The starting design is a nanobody directed at Fe2+ transport system protein A from Gammaproteobacteria, and it meets this target with its three CDR loops and part of its framework. Every structure and outcome described here is a computed prediction, untested in the laboratory.

Target sequence: MSTFEHKPFPLALAQESERVKVHLLRGGKSLEMRLTSLGLNVGCELIVLHRKGADLVVIRADSRLALGAGMAQKIMVVREGAAASRH

Starting nanobody: QVQLVESGGGLVQAGGSLRLSCAASGYTSSIYAVGWYRQAPGKERELVAGIQLSINVTYYADSVKGRFTISRDNAKNTVYLQMNSLKPEDTAVYYCAARVRDNPGEDYWGQGTQVTVSS

The predicted pose of the binder on its target:
């Protein structure tokens, strides 16, 4: 019944072209501060542009950001709903 | 539509092993990722392992790294969770969930399988 809601999922497992929103940054306060300084704060929207193995490139606010697998596993995201695809 | 059925749970002594299976049916070609979640009584459901099926990228929670292994058999549309060196704190209902590339972006869940690790 509540299975219609998107559950948090690591960015590392997302597919190309997927639009997601940052839900939670794992790895403690210092890592959260580092990721936030890169513009990867809770609530920000990302589009997965492409993958190269475990590494990915995302679009955040019209900027591309390359993420290694380790960072991608610490960024928990939720899939955007259909209404969010109006862009 | 995707249906998921978990199996392989049970009662096991600490230090033992279990292998969970998540069999998928329906539009399985749309599944791009599968995750194993667990929920102990009074706790939130947590992701313990996941796999991105197109490139075999895996994820493990810190609490299970080195003990749990996620794998798949494409011919059987089945994802496995091998659980070794089990501890009482691994006791939970284990659910598999599938993410599909089709909108509306819903996750599909199995009904869960109980794992109980006794000391």
């Amino acid at each position: 019944m509540s299975t219609f809601e998107h559950k948090p999922f690591p960015l590392a497992l997302a597919q190309e072209s997927e639009r997601v929103k940052v839900h939670l940054l794992r790895g403690g306060k210092s890592l959260e501060m580092r990721l936030t300084s890169l513009g990867l704060n809770v609530g920000c929207e990302l589009i997965v542009l492409h993958r190269k193995g475990a590494d990915l490139v995302v679009i955040r606010a019209d900027s591309r950001l390359a993420l290694g697998a380790g960072m991608a596993q610490k960024i928990m995201v939720v899939r955007e709903g259909a209404a969010a695809s109006r862009h | 539509q995707v249906q998921l059925v978990e199996s392989g749970g049970g009662l096991v002594q600490a230090g033992g092993s279990l292998r969970l299976s998540c069999a998928a049916s329906g539009y399985t070609s749309s599944i791009y990722a599968v995750g194993w979640y667990r929920q102990a009584p009074g706790k939130e459901r947590e992701l313990v392992a996941g796999i991105q099926l197109s490139i075999n990228v895996t994820y493990y929670a810190d609490s299970v790294k080195g003990r749990f292994t996620i794998s798949r058999d494409n011919a059987k549309n089945t994802v496995y969770l091998q659980m070794n060196s089990l501890k009482p704190e691994d006791t939970a209902v284990y659910y598999c969930a599938a993410r599909v590339r089709d909108n509306p972006g819903e996750d599909y869940w199995g009904q869960g399988t109980q794992v109980t690790v006794s000391s």

Residues are numbered sequentially along each chain, not by an antibody scheme. In CDR1, Tyr32 lies against the target's Ala14 and Gln15. In CDR2, Gln52, Ile55, Val57 and Tyr59 cover a patch formed by the target's Pro10, Leu13, Arg51, Gly53 and Ala54. CDR3 runs past the target's Phe4, His6, Phe9, Glu18 and Arg79, while framework residues Leu47 and Trp109 rest on the target's Pro10 and Lys7, respectively. Each round mutates the working design, the best nanobody so far, and is judged against it.

Round 1. Gln52 in CDR2 rests against the target's Leu13. What happens on changing glutamine 52 to arginine?

Result: Predicted affinity falls, and the mutation is dropped. The arginine still touches Leu13, forms a salt bridge with the target's Glu16 and hydrogen-bonds to the backbone of its Ala14. However, it also sits near the target's positively charged Arg51, and repulsion may outweigh those gains.

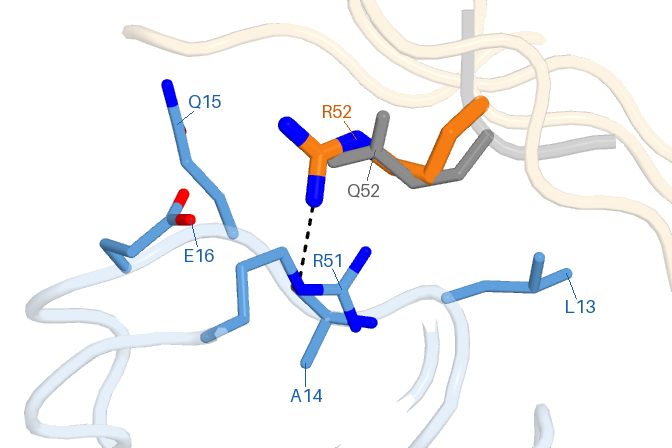
Glutamine 52 to arginine near the target's Leu13, Glu16 and Arg51, with the old side chain gray, the new one orange and target residues blue. Only one of the repeated predictions is pictured each time, with dashes for its possible hydrogen bonds; the discussion ignores those that don't recur across predictions.

Round 2. Tyr59 in CDR2 covers the target's Pro10 and Leu13. What follows from mutating tyrosine 59 to aspartate?

Result: The mutation is predicted to be very harmful and is not kept. The nanobody can no longer be placed reliably on the target. A short, charged side chain is probably a poor substitute for a broad ring on this nonpolar patch.

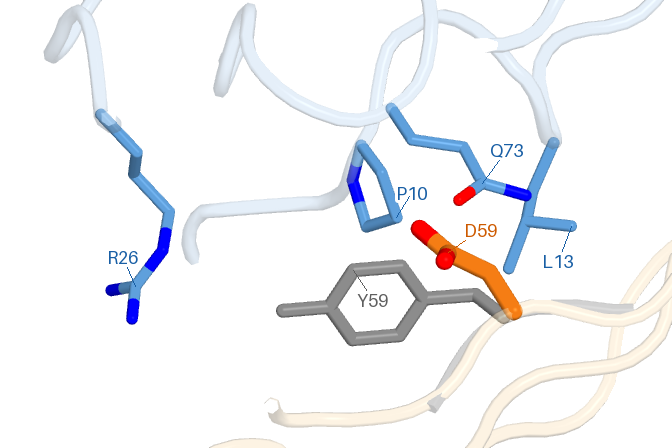
Tyrosine 59 to aspartate, laid onto the earlier pose, with the target's Pro10, Leu13, Arg26 and Gln73.

Round 3. Arg99 in CDR3 forms a salt bridge with the target's Glu18 and lies against its Phe9 and Arg79, close to the latter's positive charge. How does changing arginine 99 to phenylalanine fare?

Result: The modelled interaction gets stronger, and Phe99 enters the working design. The ring keeps contact with Phe9 and Arg79, although the salt bridge goes, as does a backbone hydrogen bond from the nanobody's Gly105 to the target's His6. An uncharged aromatic ring likely suits both neighbours while relieving the repulsion.

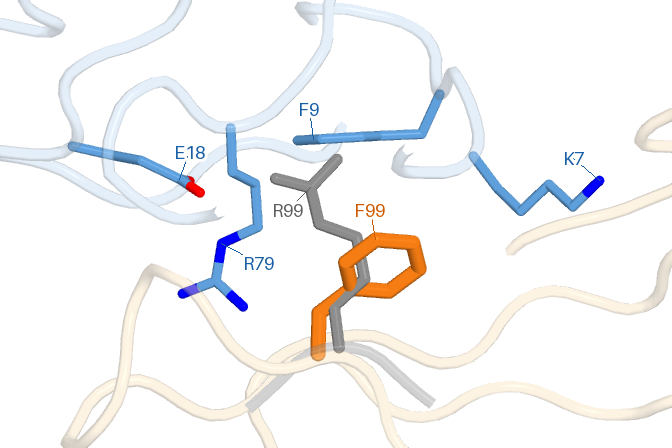
Arginine 99 to phenylalanine among the target's Lys7, Phe9, Glu18 and Arg79.

Round 4. Tyr32 lies against the target's Ala14, Gln15 and Arg79 and hydrogen-bonds to its Glu18 and Arg79, while Gly105 in CDR3 only grazes the target's Gly81. What if tyrosine 32 to histidine is paired with glycine 105 to glutamate?

Result: Predicted affinity falls sharply, no dependable binding arrangement emerges, and both mutations are discarded. Histidine may be too short to reach the tyrosine's partners, but the glutamate could share the blame.

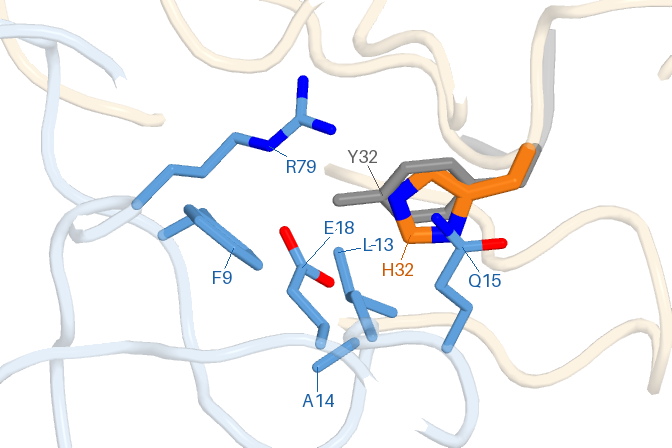
Tyrosine 32 to histidine, laid onto the earlier pose, with the target's Ala14, Gln15, Glu18 and Arg79.

Round 5. In CDR3, Gly105 skims the target's Gly81, and Tyr108 has no lasting contact with the target. What comes of glycine 105 to arginine together with tyrosine 108 to lysine?

Result: The pair is predicted to be helpful, and both are carried forward. Arg105 merely brushes the target's Phe4 and Ala82, and Lys108 makes no consistent contact. Nearby, however, the nanobody's Pro104 settles against the target's Ala82, and its Asp107 gains contact and a salt bridge with the target's Arg79. A salt bridge between framework Asp62 and the target's Arg26 is lost. The benefit may come from a repositioned loop, and neither mutation can be credited alone.

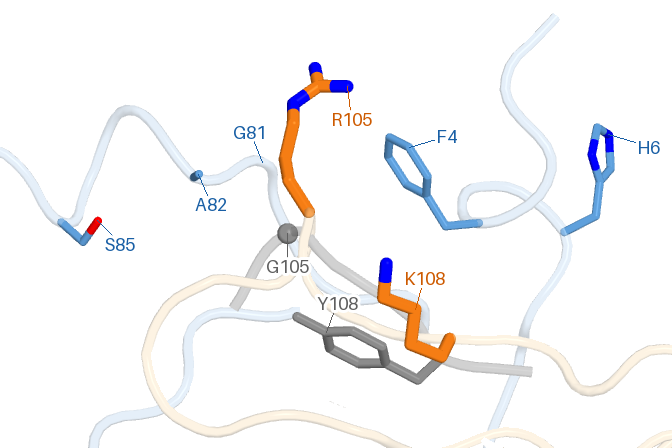
Glycine 105 to arginine and tyrosine 108 to lysine, with the target's Phe4, His6, Gly81 and Ala82.

Round 6. Tyr32 still sets its ring against the target's Ala14, Gln15 and Arg79, with hydrogen bonds to Glu18 and Arg79. What is the effect of tyrosine 32 to glycine?

Result: The modelled interaction gets much weaker, so the tyrosine stays. The variant has no trustworthy position on the target. Glycine removes both ring and hydroxyl, which suggests that this side chain anchors the nanobody.

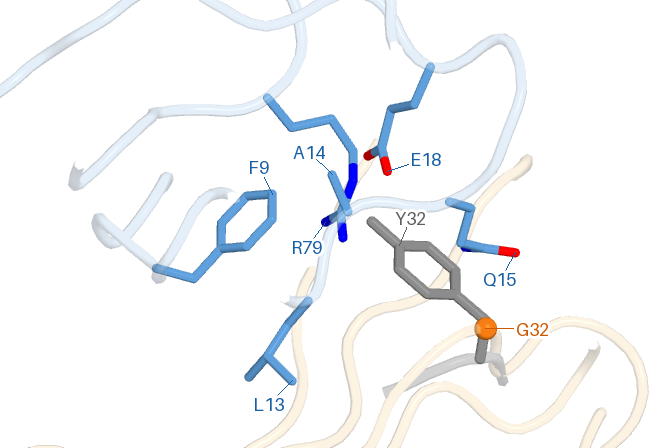
Tyrosine 32 to glycine, with the target's Ala14, Gln15, Glu18 and Arg79.

Round 7. Ala33 in CDR1 makes only glancing contact with the target's Leu13. How does the design respond to alanine 33 to methionine?

Result: The mutation is predicted to be harmless but no real help, and it is not adopted. Methionine reaches the target's Phe9 and Leu13, while the nanobody's Val57 loses touch with the target's Ala54. The gain and the loss may simply cancel.

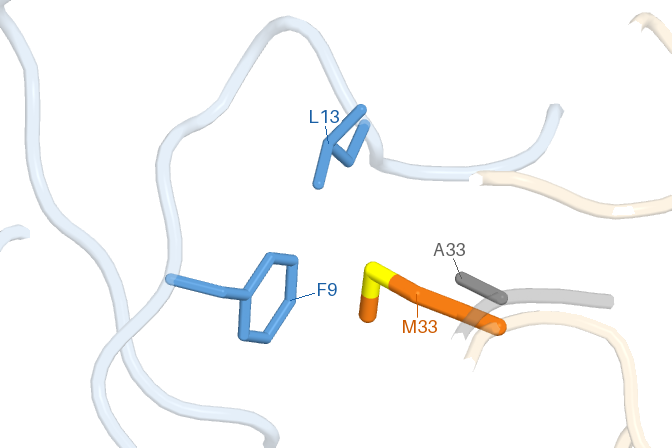
Alanine 33 to methionine beside the target's Phe9 and Leu13.

Round 8. Arg105 lightly touches the target's Phe4 and Ala82. What does arginine 105 to leucine do?

Result: Predicted affinity is essentially unchanged, and the working design keeps its arginine. Leucine leans on Ala82, while the nanobody's Pro104 gives up its own contact there. A positive charge at position 105 appears unnecessary.

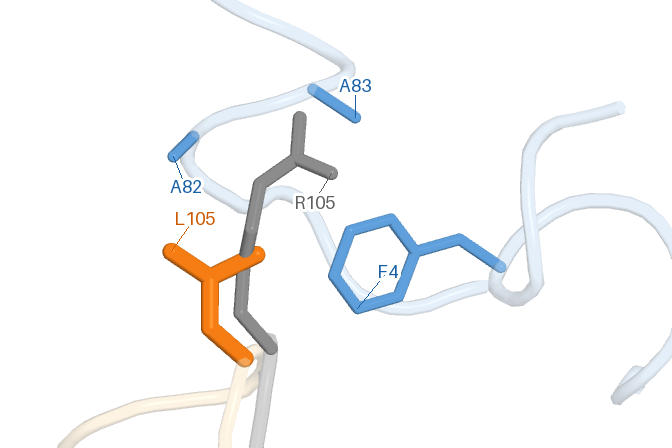
Arginine 105 to leucine near the target's Phe4, Ala82 and Ala83.

Round 9. Val100 in CDR3 meets the target's Arg79 through a backbone hydrogen bond. What happens with valine 100 to methionine?

Result: Predicted affinity rises, and Met100 joins the working design. The backbone bond persists, the nanobody's Arg101 gains a backbone hydrogen bond to the target's Gln15, and its Asp62 regains the salt bridge with the target's Arg26. The methionine side chain adds no contact itself, so the effect is probably indirect, perhaps through the shape of the loop.

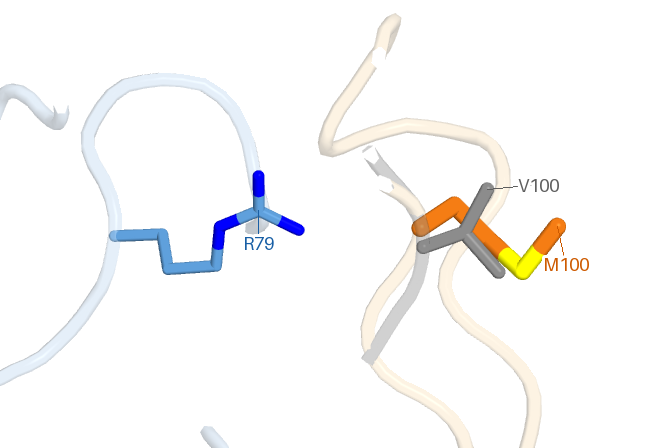
Valine 100 to methionine next to the target's Arg79.

Round 10. Gly50 in CDR2 just reaches the target's Leu13, and Pro104 in CDR3 rests on the target's Arg79 and Ala82. What follows from glycine 50 to aspartate plus proline 104 to serine?

Result: Together they are predicted to be very harmful, and neither is kept. The nanobody binds in a different orientation, with Asp50 forming a salt bridge to the target's Arg34 and Ser104 making no stable contact. A charge beside Leu13, a looser CDR3, or both could have upset the original fit.

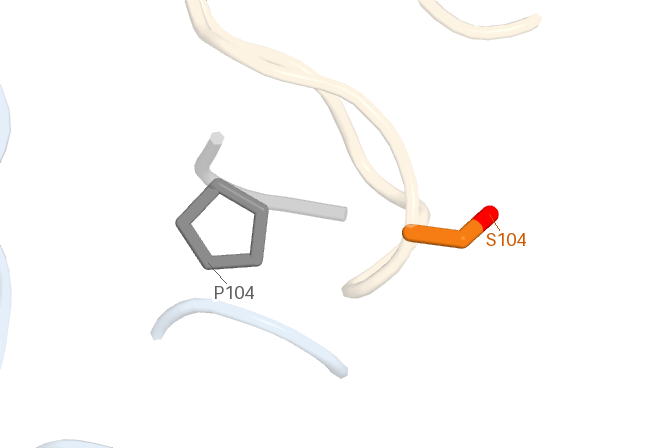
Proline 104 to serine, with the old binder laid onto the new pose and no target residue close enough to draw.

Round 11. Tyr32 contacts the target's Ala14, Gln15, Glu18 and Arg79, and Ile55 in CDR2 lies against the target's Arg51 and Gly53. How does tyrosine 32 to serine fare alongside isoleucine 55 to glutamate?

Result: The modelled interaction weakens greatly, and the pair is set aside. Glu55 forms a salt bridge with Arg51 and a hydrogen bond to the Gly53 backbone, but Ser32 only grazes Gln15. The nanobody shifts, losing Thr58's backbone hydrogen bond to the target's Gln73 and Asp62's salt bridge to the target's Arg26. The missing tyrosine is a likely cause, though the glutamate's own effect is unknown.

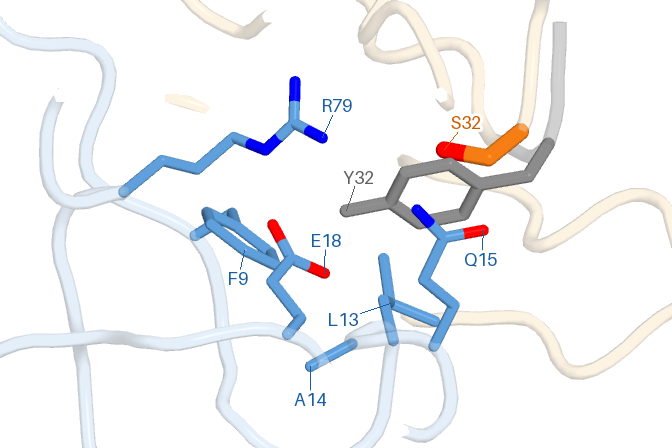
Tyrosine 32 to serine, with the target's Ala14, Gln15, Glu18 and Arg79.

Round 12. Pro104 sits against the target's Arg79 and Ala82. What is the effect of proline 104 to leucine?

Result: Predicted affinity drops steeply, the complex has no reliable geometry, and the proline remains. Since leucine is also nonpolar, the proline probably contributes through its compact shape or by stiffening CDR3.

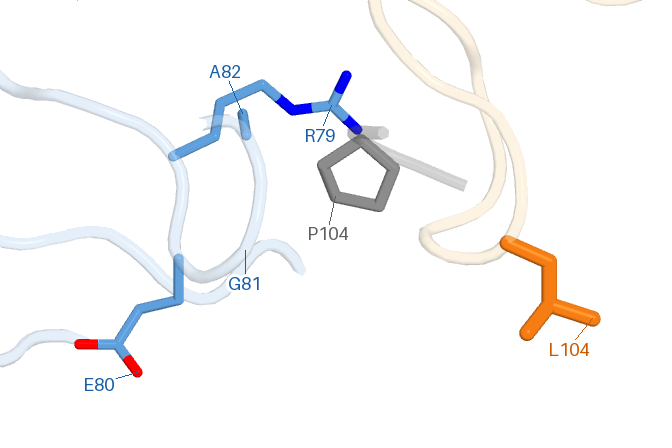
Proline 104 to leucine, laid onto the earlier pose, with the target's Arg79, Glu80, Gly81 and Ala82.

Round 13. Tyr59 now lies against the target's Pro10 and Arg26, hydrogen-bonding to the latter, and Met100 has its backbone bond to the target's Arg79. What comes of tyrosine 59 to methionine with methionine 100 to glutamine?

Result: This combination is predicted to be very harmful and is not carried forward. Met59 touches the target's Pro10, Leu13 and Gln73 but not Arg26, while Gln100 keeps the backbone bond. Other contacts rearrange: the nanobody's Leu47, for example, trades the target's Phe9 for Met76. Losing the tyrosine's ring and hydroxyl may matter, but the two mutations cannot be separated.

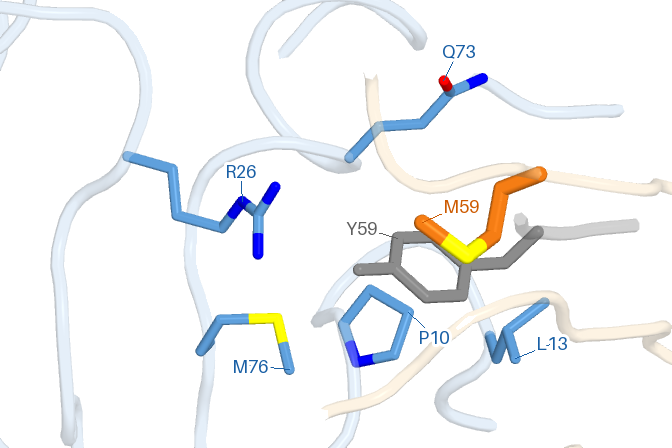
Tyrosine 59 to methionine, with the target's Pro10, Leu13, Arg26, Gln73 and Met76.

Round 14. Asp107 in CDR3 touches the target's Lys7 and forms a salt bridge with its Arg79. What does aspartate 107 to glycine do?

Result: The modelled interaction becomes far weaker, so Asp107 stays. Glycine scarcely reaches Lys7, and the nanobody's Pro104 comes away from Arg79. The nanobody's Arg101 now leans on the target's Gln15 but loses its backbone bond there. The negative charge probably helps hold CDR3 against this positive patch.

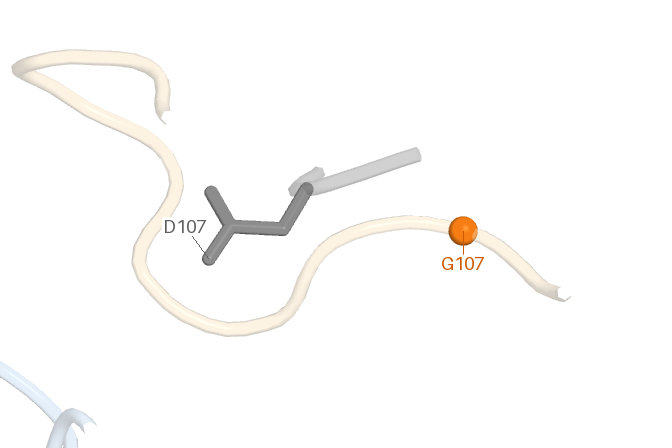
Aspartate 107 to glycine, with the old binder laid onto the new pose and no target residue close enough to draw.

Round 15. Tyr32 retains its contacts with the target's Ala14, Gln15, Glu18 and Arg79. What happens when tyrosine 32 to serine is made alone?

Result: Predicted affinity falls a long way, and the mutation is dropped. No convincing placement is found, so serine can do this damage without Glu55. Its hydroxyl presumably cannot stand in for one held out on a ring.

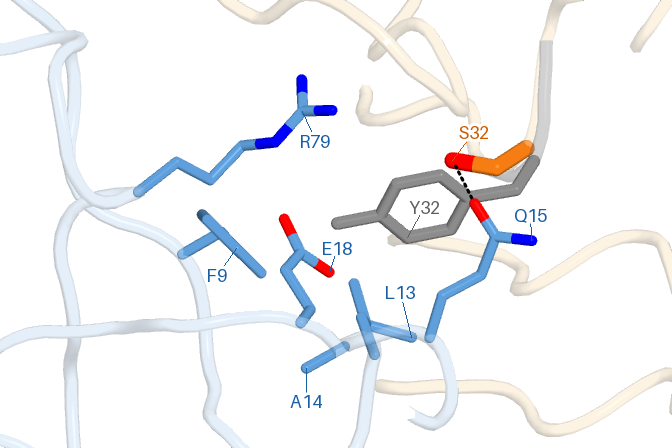
Tyrosine 32 to serine near the target's Ala14, Gln15, Glu18 and Arg79.

Round 16. Tyr32 hydrogen-bonds to both the target's acidic Glu18 and its basic Arg79. How does tyrosine 32 to glutamate fare?

Result: The mutation is predicted to be very harmful, leaves the binding position uncertain and is not kept. Glutamate could in principle pair with Arg79, but it lacks the ring and may be repelled by Glu18.

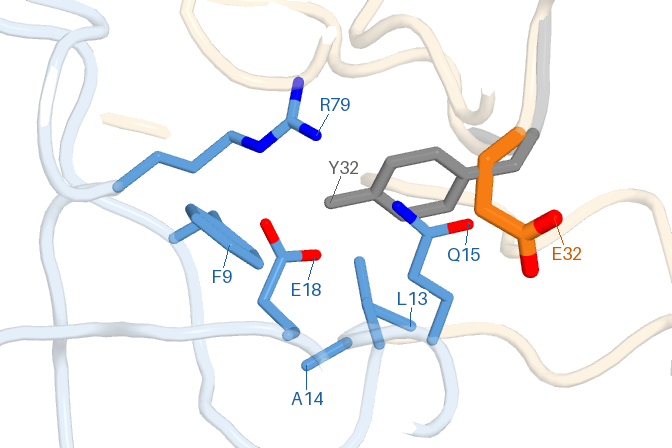
Tyrosine 32 to glutamate, laid onto the earlier pose, with the target's Ala14, Gln15, Glu18 and Arg79.

The best design overall is the one from round 9, carrying Phe99, Met100, Arg105 and Lys108. Its interface is modelled with confidence, and its predicted binding is far stronger than that of the start.

Final nanobody: QVQLVESGGGLVQAGGSLRLSCAASGYTSSIYAVGWYRQAPGKERELVAGIQLSINVTYYADSVKGRFTISRDNAKNTVYLQMNSLKPEDTAVYYCAAFMRDNPREDKWGQGTQVTVSS

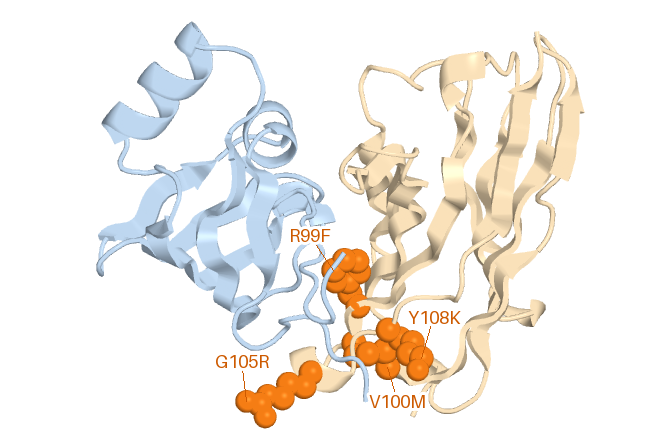
The whole final complex, with the target pale blue, the binder pale orange and side chains that differ from the start as orange spheres.

The predictions favor a binder that surrounds the target's Arg79 with an uncharged aromatic ring at position 99, a compact proline at 104, an acidic side chain at 107 and a tyrosine at 32, which also reaches the target's Ala14, Gln15 and Glu18. They prefer methionine to valine at 100, apparently for indirect reasons. They also favor keeping tyrosine at 59, over the target's Pro10 and Arg26, and neutral glutamine at 52, beside its Leu13. Binder positions 33 and 105 tolerate larger nonpolar residues without clear gain. The changes to avoid are shrinking or charging the tyrosines, replacing Pro104, removing the Asp107 side chain, and placing positive charge next to the target's Arg51 or Arg79, even when it brings a salt bridge.